How does a small helical protein grip a surface where charges and oily side chains lie side by side? It must cover the nonpolar patches without burying polar groups unpartnered, and meet lysines and arginines that are already comfortable in water. That is the problem posed by this site on an HTH arsR-type domain-containing protein from Methanobrevibacter.

Target sequence: MSKVCEIKSIRNEIVEEVSKKMLPEEKYYESSNTFKILSDFNRVRIIDALNIGELCVCELSLLLDMSQSAISHQLRLLRNNDIVKFRKEDKKVYYSLNDFKITELIEKVRNIE

Starting binder, a 92-residue minibinder: SDEEEMFVITEALGEFADKLMPKDMSLSDKLKAYDFLFDKAKPQLEKAMKKAKSEEDLVKMVKKIFDSHKGAFIKYVKKLQEESEEEEEEES

Backbone model:
Amino acid sequence: MSKVCEIKSIRNEIVEEVSKKMLPEEKYYESSNTFKILSDFNRVRIIDALNIGELCVCELSLLLDMSQSAISHQLRLLRNNDIVKFRKEDKKVYYSLNDFKITELIEKVRNIE
Amino acid sequence: SDEEEMFVITEALGEFADKLMPKDMSLSDKLKAYDFLFDKAKPQLEKAMKKAKSEEDLVKMVKKIFDSHKGAFIKYVKKLQEESEEEEEEES
Repeated sequence: MSKVCEIKSIRNEIVEEVSKKMLPEEKYYESSNTFKILSDFNRVRIIDALNIGELCVCELSLLLDMSQSAISHQLRLLRNNDIVKFRKEDKKVYYSLNDFKITELIEKVRNIE
Repeated sequence: SDEEEMFVITEALGEFADKLMPKDMSLSDKLKAYDFLFDKAKPQLEKAMKKAKSEEDLVKMVKKIFDSHKGAFIKYVKKLQEESEEEEEEES
């Protein structure tokens, strides 16, 4: 059992200062959502692949050994969160990164050393 | 092309499905729900790809296909939410 904070030991001045400097709840939801998107083995691999080169669903399916349906659903999820973008060319749909800050975050986590 | 038509289908079905899913549904559960819907609708979607005369026509066909599976989809989404609640209770 962790220790509980005693009521009479609460430092109201620092608590008020911290409360005033905290963000609106919406910002915490946004941050939390970003980490949820990144907390998947396949999504991180898709993001890494698209950081290296522009790819279509068929190419990602081959590269990552995933069904085209699964790739398509993941890409729609990533696009709806502004992480990837697409363009149409020669009857194909090509995907690329829209937000390179995501790869920087992944690299920081990967390179804790 | 088949790739362009599959893109249209994925976008349209996804938008229709999203309107029926809770905003706070986990991404894992959303992906399971999309897979369920696509698996159920696959023969009809393949037929629509062959018959559609335009992207607009394809979207209209996809809407009708979605509506025919809407009840099963809603039931499956509820099942996913119940399973997630049970898992959270067991882990906590």

Every structure and binding change here is computed, not measured. The binder lays its first two helices against the target's helices and neighbouring strands. Each mutant is compared with the reference, the best design so far. Target residues are labelled as such; all others belong to the binder.

## Mutant 1: Y34F

Is the effect of Y34F on affinity positive, negative or null? Prediction: strongly negative.

In helix 2, Y34 rests against target H73 and hydrogen-bonds to target R76. Phenylalanine keeps the ring without the hydroxyl, and the mutant has no reliable pose. The hydroxyl seems to matter in this starting design, though we cannot see how.

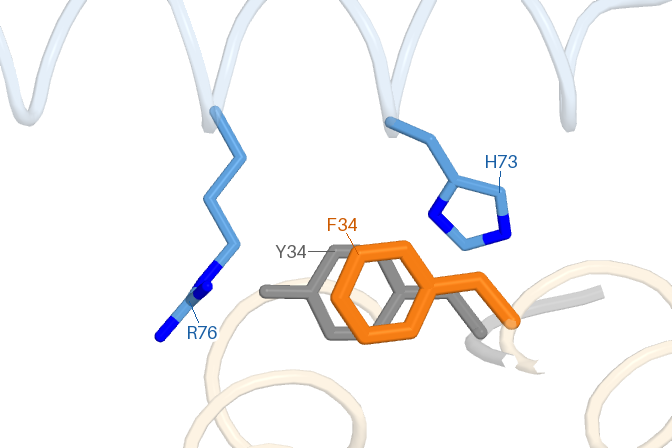
Y34F near target H73 and R76, with the old side chain gray, the new one orange and target residues blue. Only one of the repeated predictions is pictured each time, with dashes for its possible hydrogen bonds; the description keeps to bonds found in a majority of the models.

## Mutant 2: F7Y, E11M, G14A, L27F

Do F7Y, E11M, G14A and L27F leave the target bound more firmly? Prediction: no, far less firmly.

F7 lies on target F86, K88 and V93, E11 pairs with target R79, G14's backbone hydrogen-bonds to target R76, and L27 touches target K36, I37 and L77. The mutant cannot be placed with confidence. Lost charge or added bulk could be responsible, but no swap is isolated.

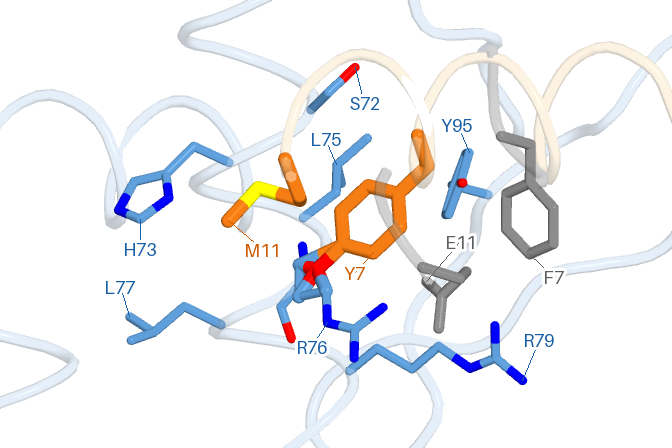
F7Y and E11M, with target residues including R76, R79 and Y95.

## Mutant 3: E3G

Will the E3G mutant bind worse? Prediction: no, about equally.

Near the start of helix 1, E3 contacts target C56 and K92. Glycine only grazes target K91 through V93, while E4 gains a backbone hydrogen bond to target K91. The glutamate side chain appears dispensable. The reference stands.

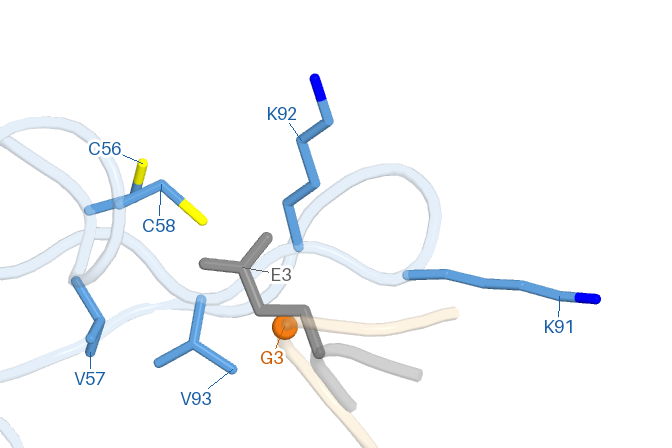
E3G near target C56, K91, K92 and V93.

## Mutant 4: E3Y, Y34R

What outcome should we expect from E3Y with Y34R? Prediction: binding is likely much impaired.

No dependable pose emerges. Arginine replaces the ring against target H73 and would put a positive charge near target R76. Given mutant 1, Y34R is the natural suspect, although a bulky residue at position 3 may contribute.

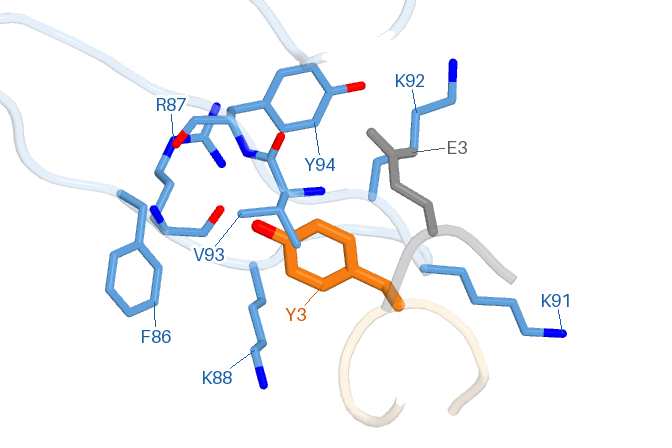
E3Y laid onto the earlier design's pose, near target K91, K92 and V93.

## Mutant 5: L27I, D35E

Which direction does binding move with L27I and D35E? Prediction: upward.

I27 keeps leucine's contacts with target K36 and I37 but loses target L77. Further along helix 2, D35 scarcely reached target S69 and H73. E35, one carbon longer, touches both and hydrogen-bonds to target S69 and the backbone of target A70. That reach is a plausible explanation, but the swaps are not separated. Both enter the reference.

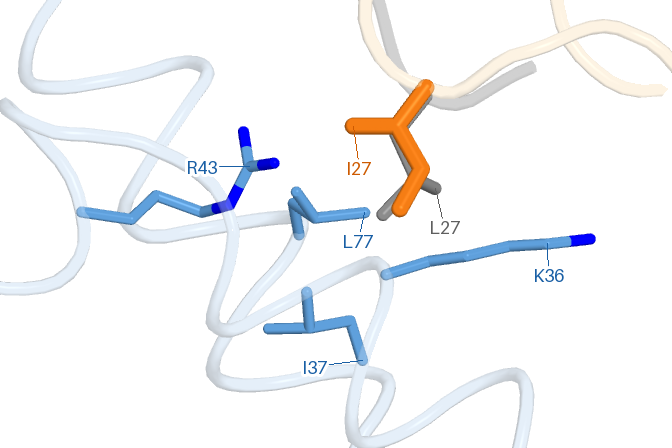
L27I near target K36, I37, R43 and L77.

## Mutant 6: F7S, I27L

Is the effect of F7S with I27L positive, negative or null? Prediction: strongly negative.

The complex has no trustworthy arrangement. I27L merely restores a leucine that docked before, so suspicion falls on F7S. A small, polar serine could hardly cover target F86, K88 and V93 as the ring does.

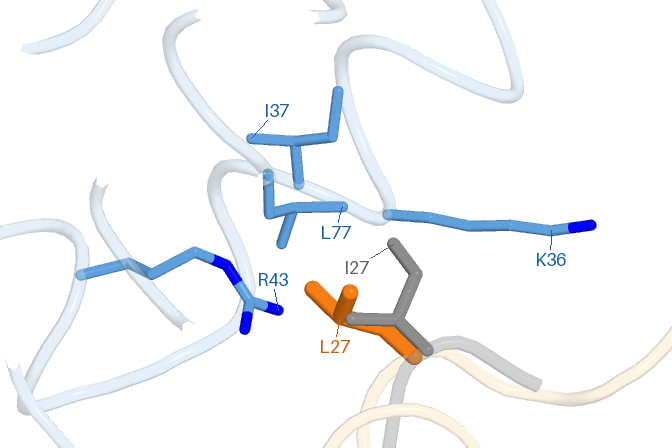
I27L laid onto the earlier design's pose, near target K36, I37 and L77.

## Mutant 7: E3N

Does E3N give a firmer hold than the reference? Prediction: no, about as firm.

E3 now forms a salt bridge with target K92 and a hydrogen bond to the backbone of target V93. Neutral asparagine gives up both, and S1 lets go of target K91, but E4 picks up contacts with target K88 and K91. This end of the binder seems able to trade contacts at little cost. E3 stays.

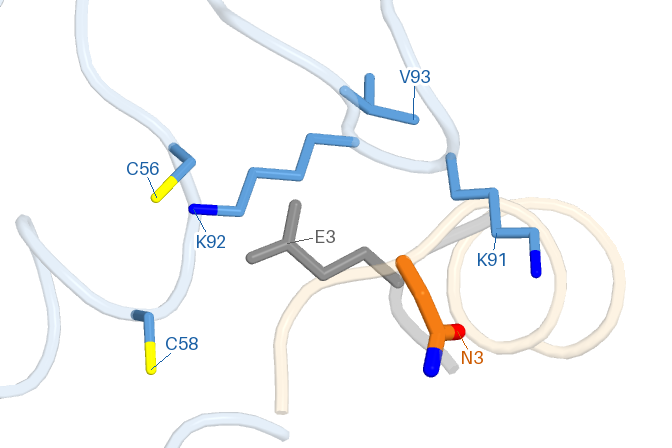
E3N near target K91, K92 and V93.

## Mutant 8: F7Y

Is F7Y alone going to weaken binding? Prediction: yes, it binds worse.

Tyrosine touches the same target residues as phenylalanine, F86, K88 and V93, so the contacts do not explain the loss. Perhaps its hydroxyl sheds water without finding a partner on this largely nonpolar patch.

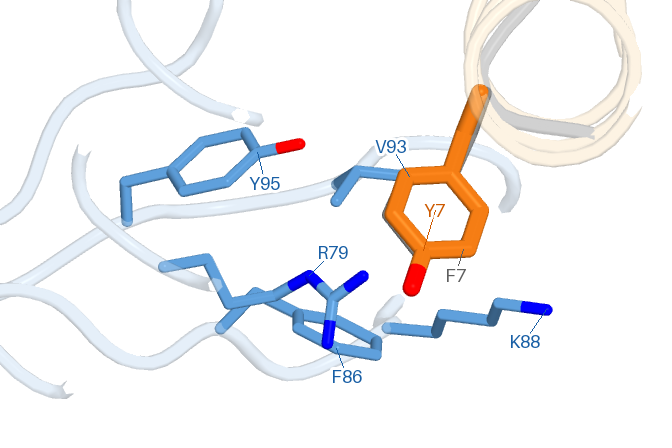
F7Y near target F86, K88, V93 and Y95.

## Mutant 9: I27Y

How should I27Y compare with the reference? Prediction: binding is likely improved.

Tyrosine keeps isoleucine's contacts with target K36 and I37, recovers target L77 and hydrogen-bonds to target N33, although E35 loses some contacts. Compare position 7: here the hydroxyl has a partner, which probably suits a nonpolar patch with a polar rim. Y27 joins the reference.

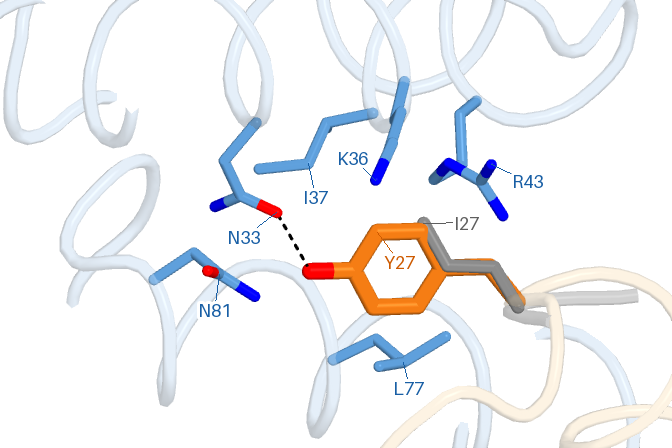
I27Y near target N33, K36, I37, L77 and N81.

## Mutant 10: M6F, F7L, Y34L, F38Q

Which way do M6F, F7L, Y34L and F38Q move binding? Prediction: sharply downward.

Docking becomes uncertain. M6 only brushed target S72, but the other swaps remove rings from the target's strands (F7), from target H73 and R76 (Y34), and from target S69 (F38). Earlier mutants point toward positions 7 and 34, without proving it.

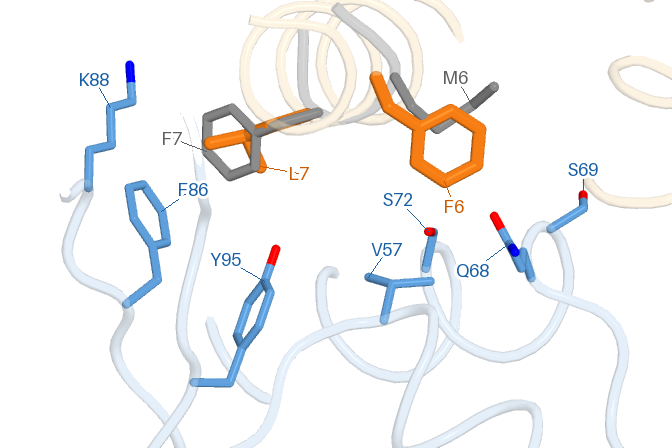
F7L and M6F, with target residues including Q68, S72, F86 and K88.

## Mutant 11: S1E

Is the effect of S1E positive, negative or null? Prediction: essentially null.

The terminal serine touches target K91 and hydrogen-bonds to its backbone. Glutamate barely reaches target K91 and K92, while E3 and E4 find new contacts. An acid near lysines sounds attractive, but no salt bridge appears at this position. S1 stays.

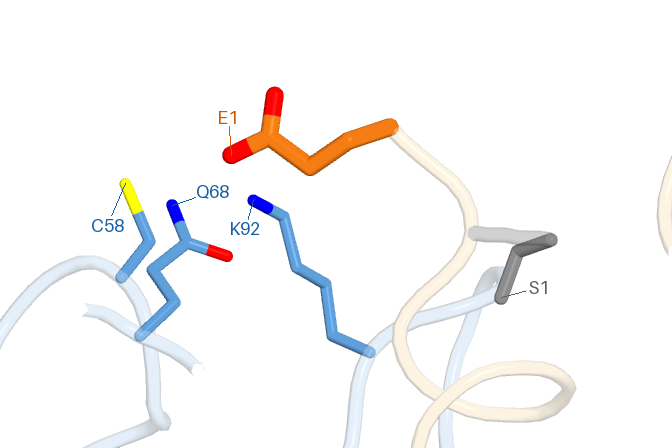
S1E near target C58, Q68 and K92, with the old binder laid onto the new pose.

## Mutant 12: M6F

Does M6F by itself hold the target more firmly? Prediction: yes, more firmly.

Where methionine grazed target S72, phenylalanine settles against target Q68, perhaps because a rigid ring covers that side chain well. Elsewhere E11 gains a salt bridge to target R76, and D18 a hydrogen bond to target N80. Y34 loses its hydrogen bond to target R76, so that bond is not essential in every setting. A swap from a losing combination can thus help alone, and F6 enters the reference.

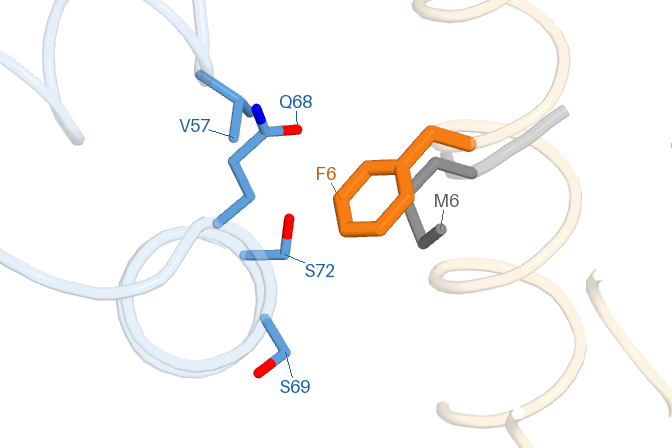
M6F near target V57, Q68, S69 and S72.

## Mutant 13: F6I, E11T, D18L, E35Y

Will a mutant with F6I, E11T, D18L and E35Y bind worse? Prediction: yes, much worse.

No convincing pose remains. Besides the ring on target Q68, it gives up the acids that meet target R76 and R79 (E11), target R76 and N80 (D18), and target S69 and H73 (E35). Lost charge complementarity is a reasonable guess, but blame cannot be divided.

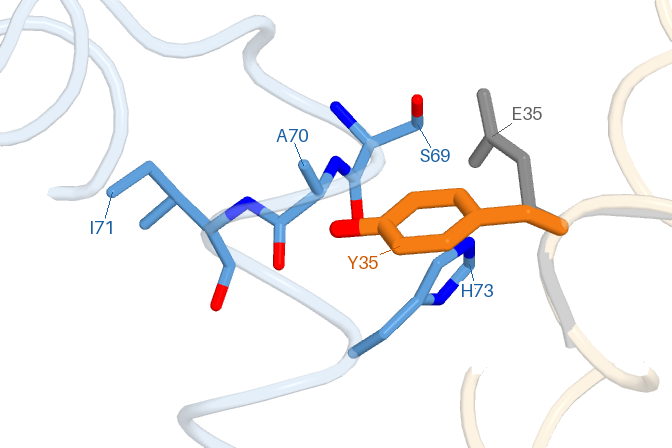
E35Y laid onto the earlier design's pose, near target S69, A70 and H73.

## Mutant 14: E4A, Y34N, E35D, F38Y

What do we expect from E4A, Y34N, E35D and F38Y together? Prediction: binding is likely impaired.

A4 still touches target K91. N34 keeps target H73 but no longer covers target R76 and L77. D35 loses the hydrogen bond to target S69, and Y38 loses contact with target H73. Helix 2's thinner coverage may explain the decline. Notice, though, that this design can still dock without tyrosine at position 34.

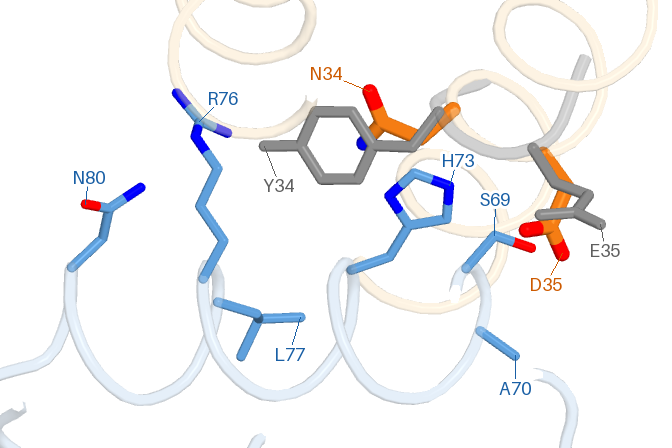
Y34N and E35D, with target residues including S69, H73, R76 and L77.

## Mutant 15: E4W

Which direction does binding take with E4W? Prediction: neither; it stays about flat.

E4 touches target K91, and tryptophan extends this to target K88 and V93. However, F7 loses target K88, S1 its hydrogen bond to target K91, and E11 its salt bridge to target R76. Gains and losses may simply cancel. E4 stays.

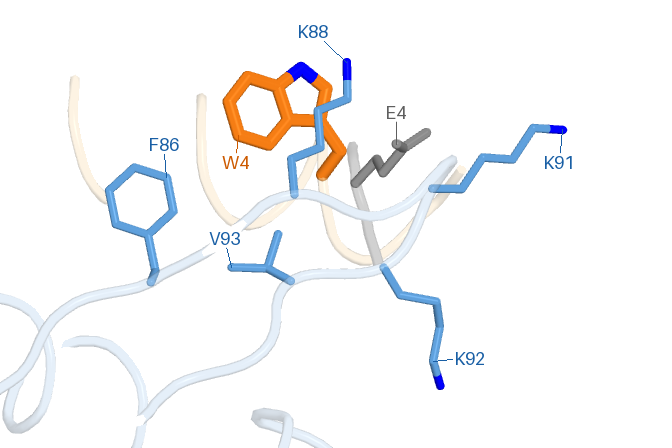
E4W near target K88, K91 and V93.

## Mutant 16: T10E, D18H, Y27L, E35S

Is the effect of T10E, D18H, Y27L and E35S positive, negative or null? Prediction: strongly negative.

The binder finds no credible placement. A longer, charged residue replaces T10 against target S72, and D18's charge beside target R76 disappears. Y27's hydrogen bonds to target N33 and N81 cannot be made by leucine, and serine lacks E35's reach. Any of these could contribute.

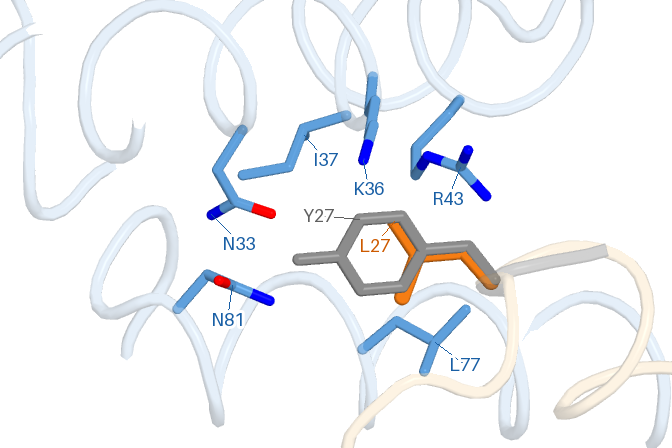
Y27L laid onto the earlier design's pose, near target N33, K36, I37 and N81.

## Mutant 17: E3F, E11W

Do E3F and E11W leave the target more firmly bound? Prediction: no, far less firmly.

F3 loses target C56 and K92 and hardly touches target K91. W11 lies against target R76, R79 and F86 but cannot form glutamate's salt bridges. Since position 3 tolerated losing its charge, E11W is the likelier cause, though a ring at position 3 is never tested alone.

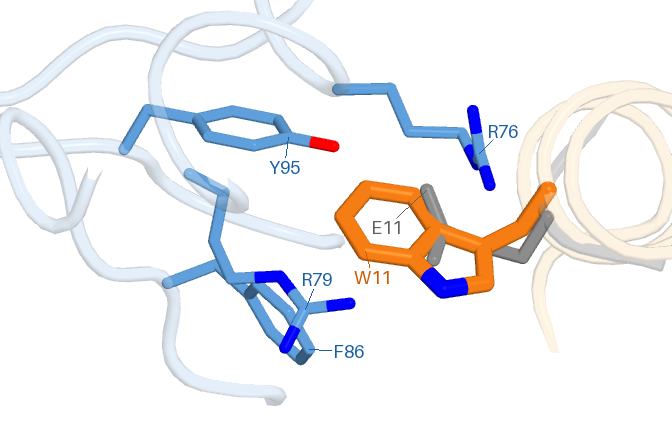
E11W near target R76, R79, F86 and Y95.

## Mutant 18: E15D, D39N, E55L, K70R

Will E15D, D39N, E55L and K70R make binding worse? Prediction: no, better.

E15 scarcely met target R76, whereas the shorter D15 forms a salt bridge with it. In helix 3, L55 gives up E55's salt bridge to target K88. Positions 39 and 70 make no lasting contact before or after. F6 and T10 gain contacts with target S72. D15 offers the most direct explanation, but is not isolated. All these swaps are kept.

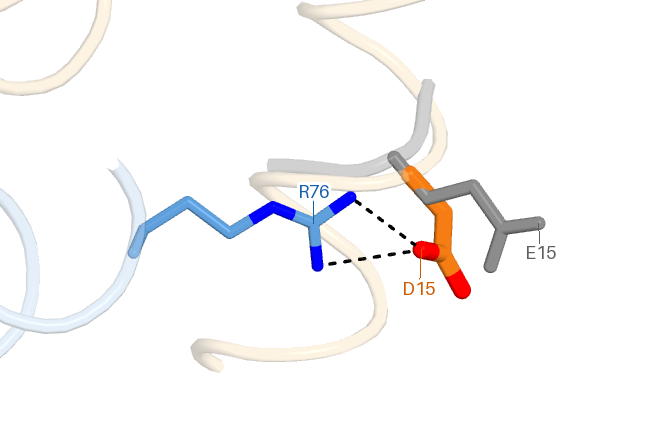
E15D beside target R76.

## What the predictions favor

Mutant 18 is the best design overall, with a confidently modelled interface and far better predicted binding than the start. It carries M6F, E15D, L27Y, D35E, D39N, E55L and K70R.

Final binder: SDEEEFFVITEALGDFADKLMPKDMSYSDKLKAYEFLFNKAKPQLEKAMKKAKSLEDLVKMVKKIFDSHRGAFIKYVKKLQEESEEEEEEES

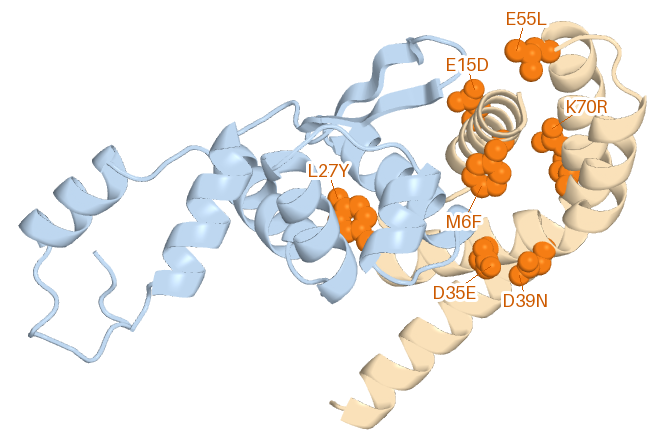
The final complex, with the target pale blue, the binder pale orange and side chains that differ from the start as orange spheres.

The predictions favor aromatic rings matched to their surroundings. They prefer phenylalanine at 7, over target F86, K88 and V93, and at 6, against target Q68 and S72. They prefer tyrosine at 27, where target N33 and N81 border I37 and L77, and at 34, across target H73, R76 and L77. These positions have the clearest support, from single swaps.

They also favor acids at 11, 15 and 18 around target R76, with E11 also meeting target R79, and a glutamate at 35 to reach target S69 and H73. That evidence comes from combined swaps and is less certain.

Positions 1, 3 and 4 offer little predicted gain. Avoid adding a hydroxyl at 7, removing one at 34, shrinking the rings, or trading the acids that face the target's arginines for nonpolar bulk.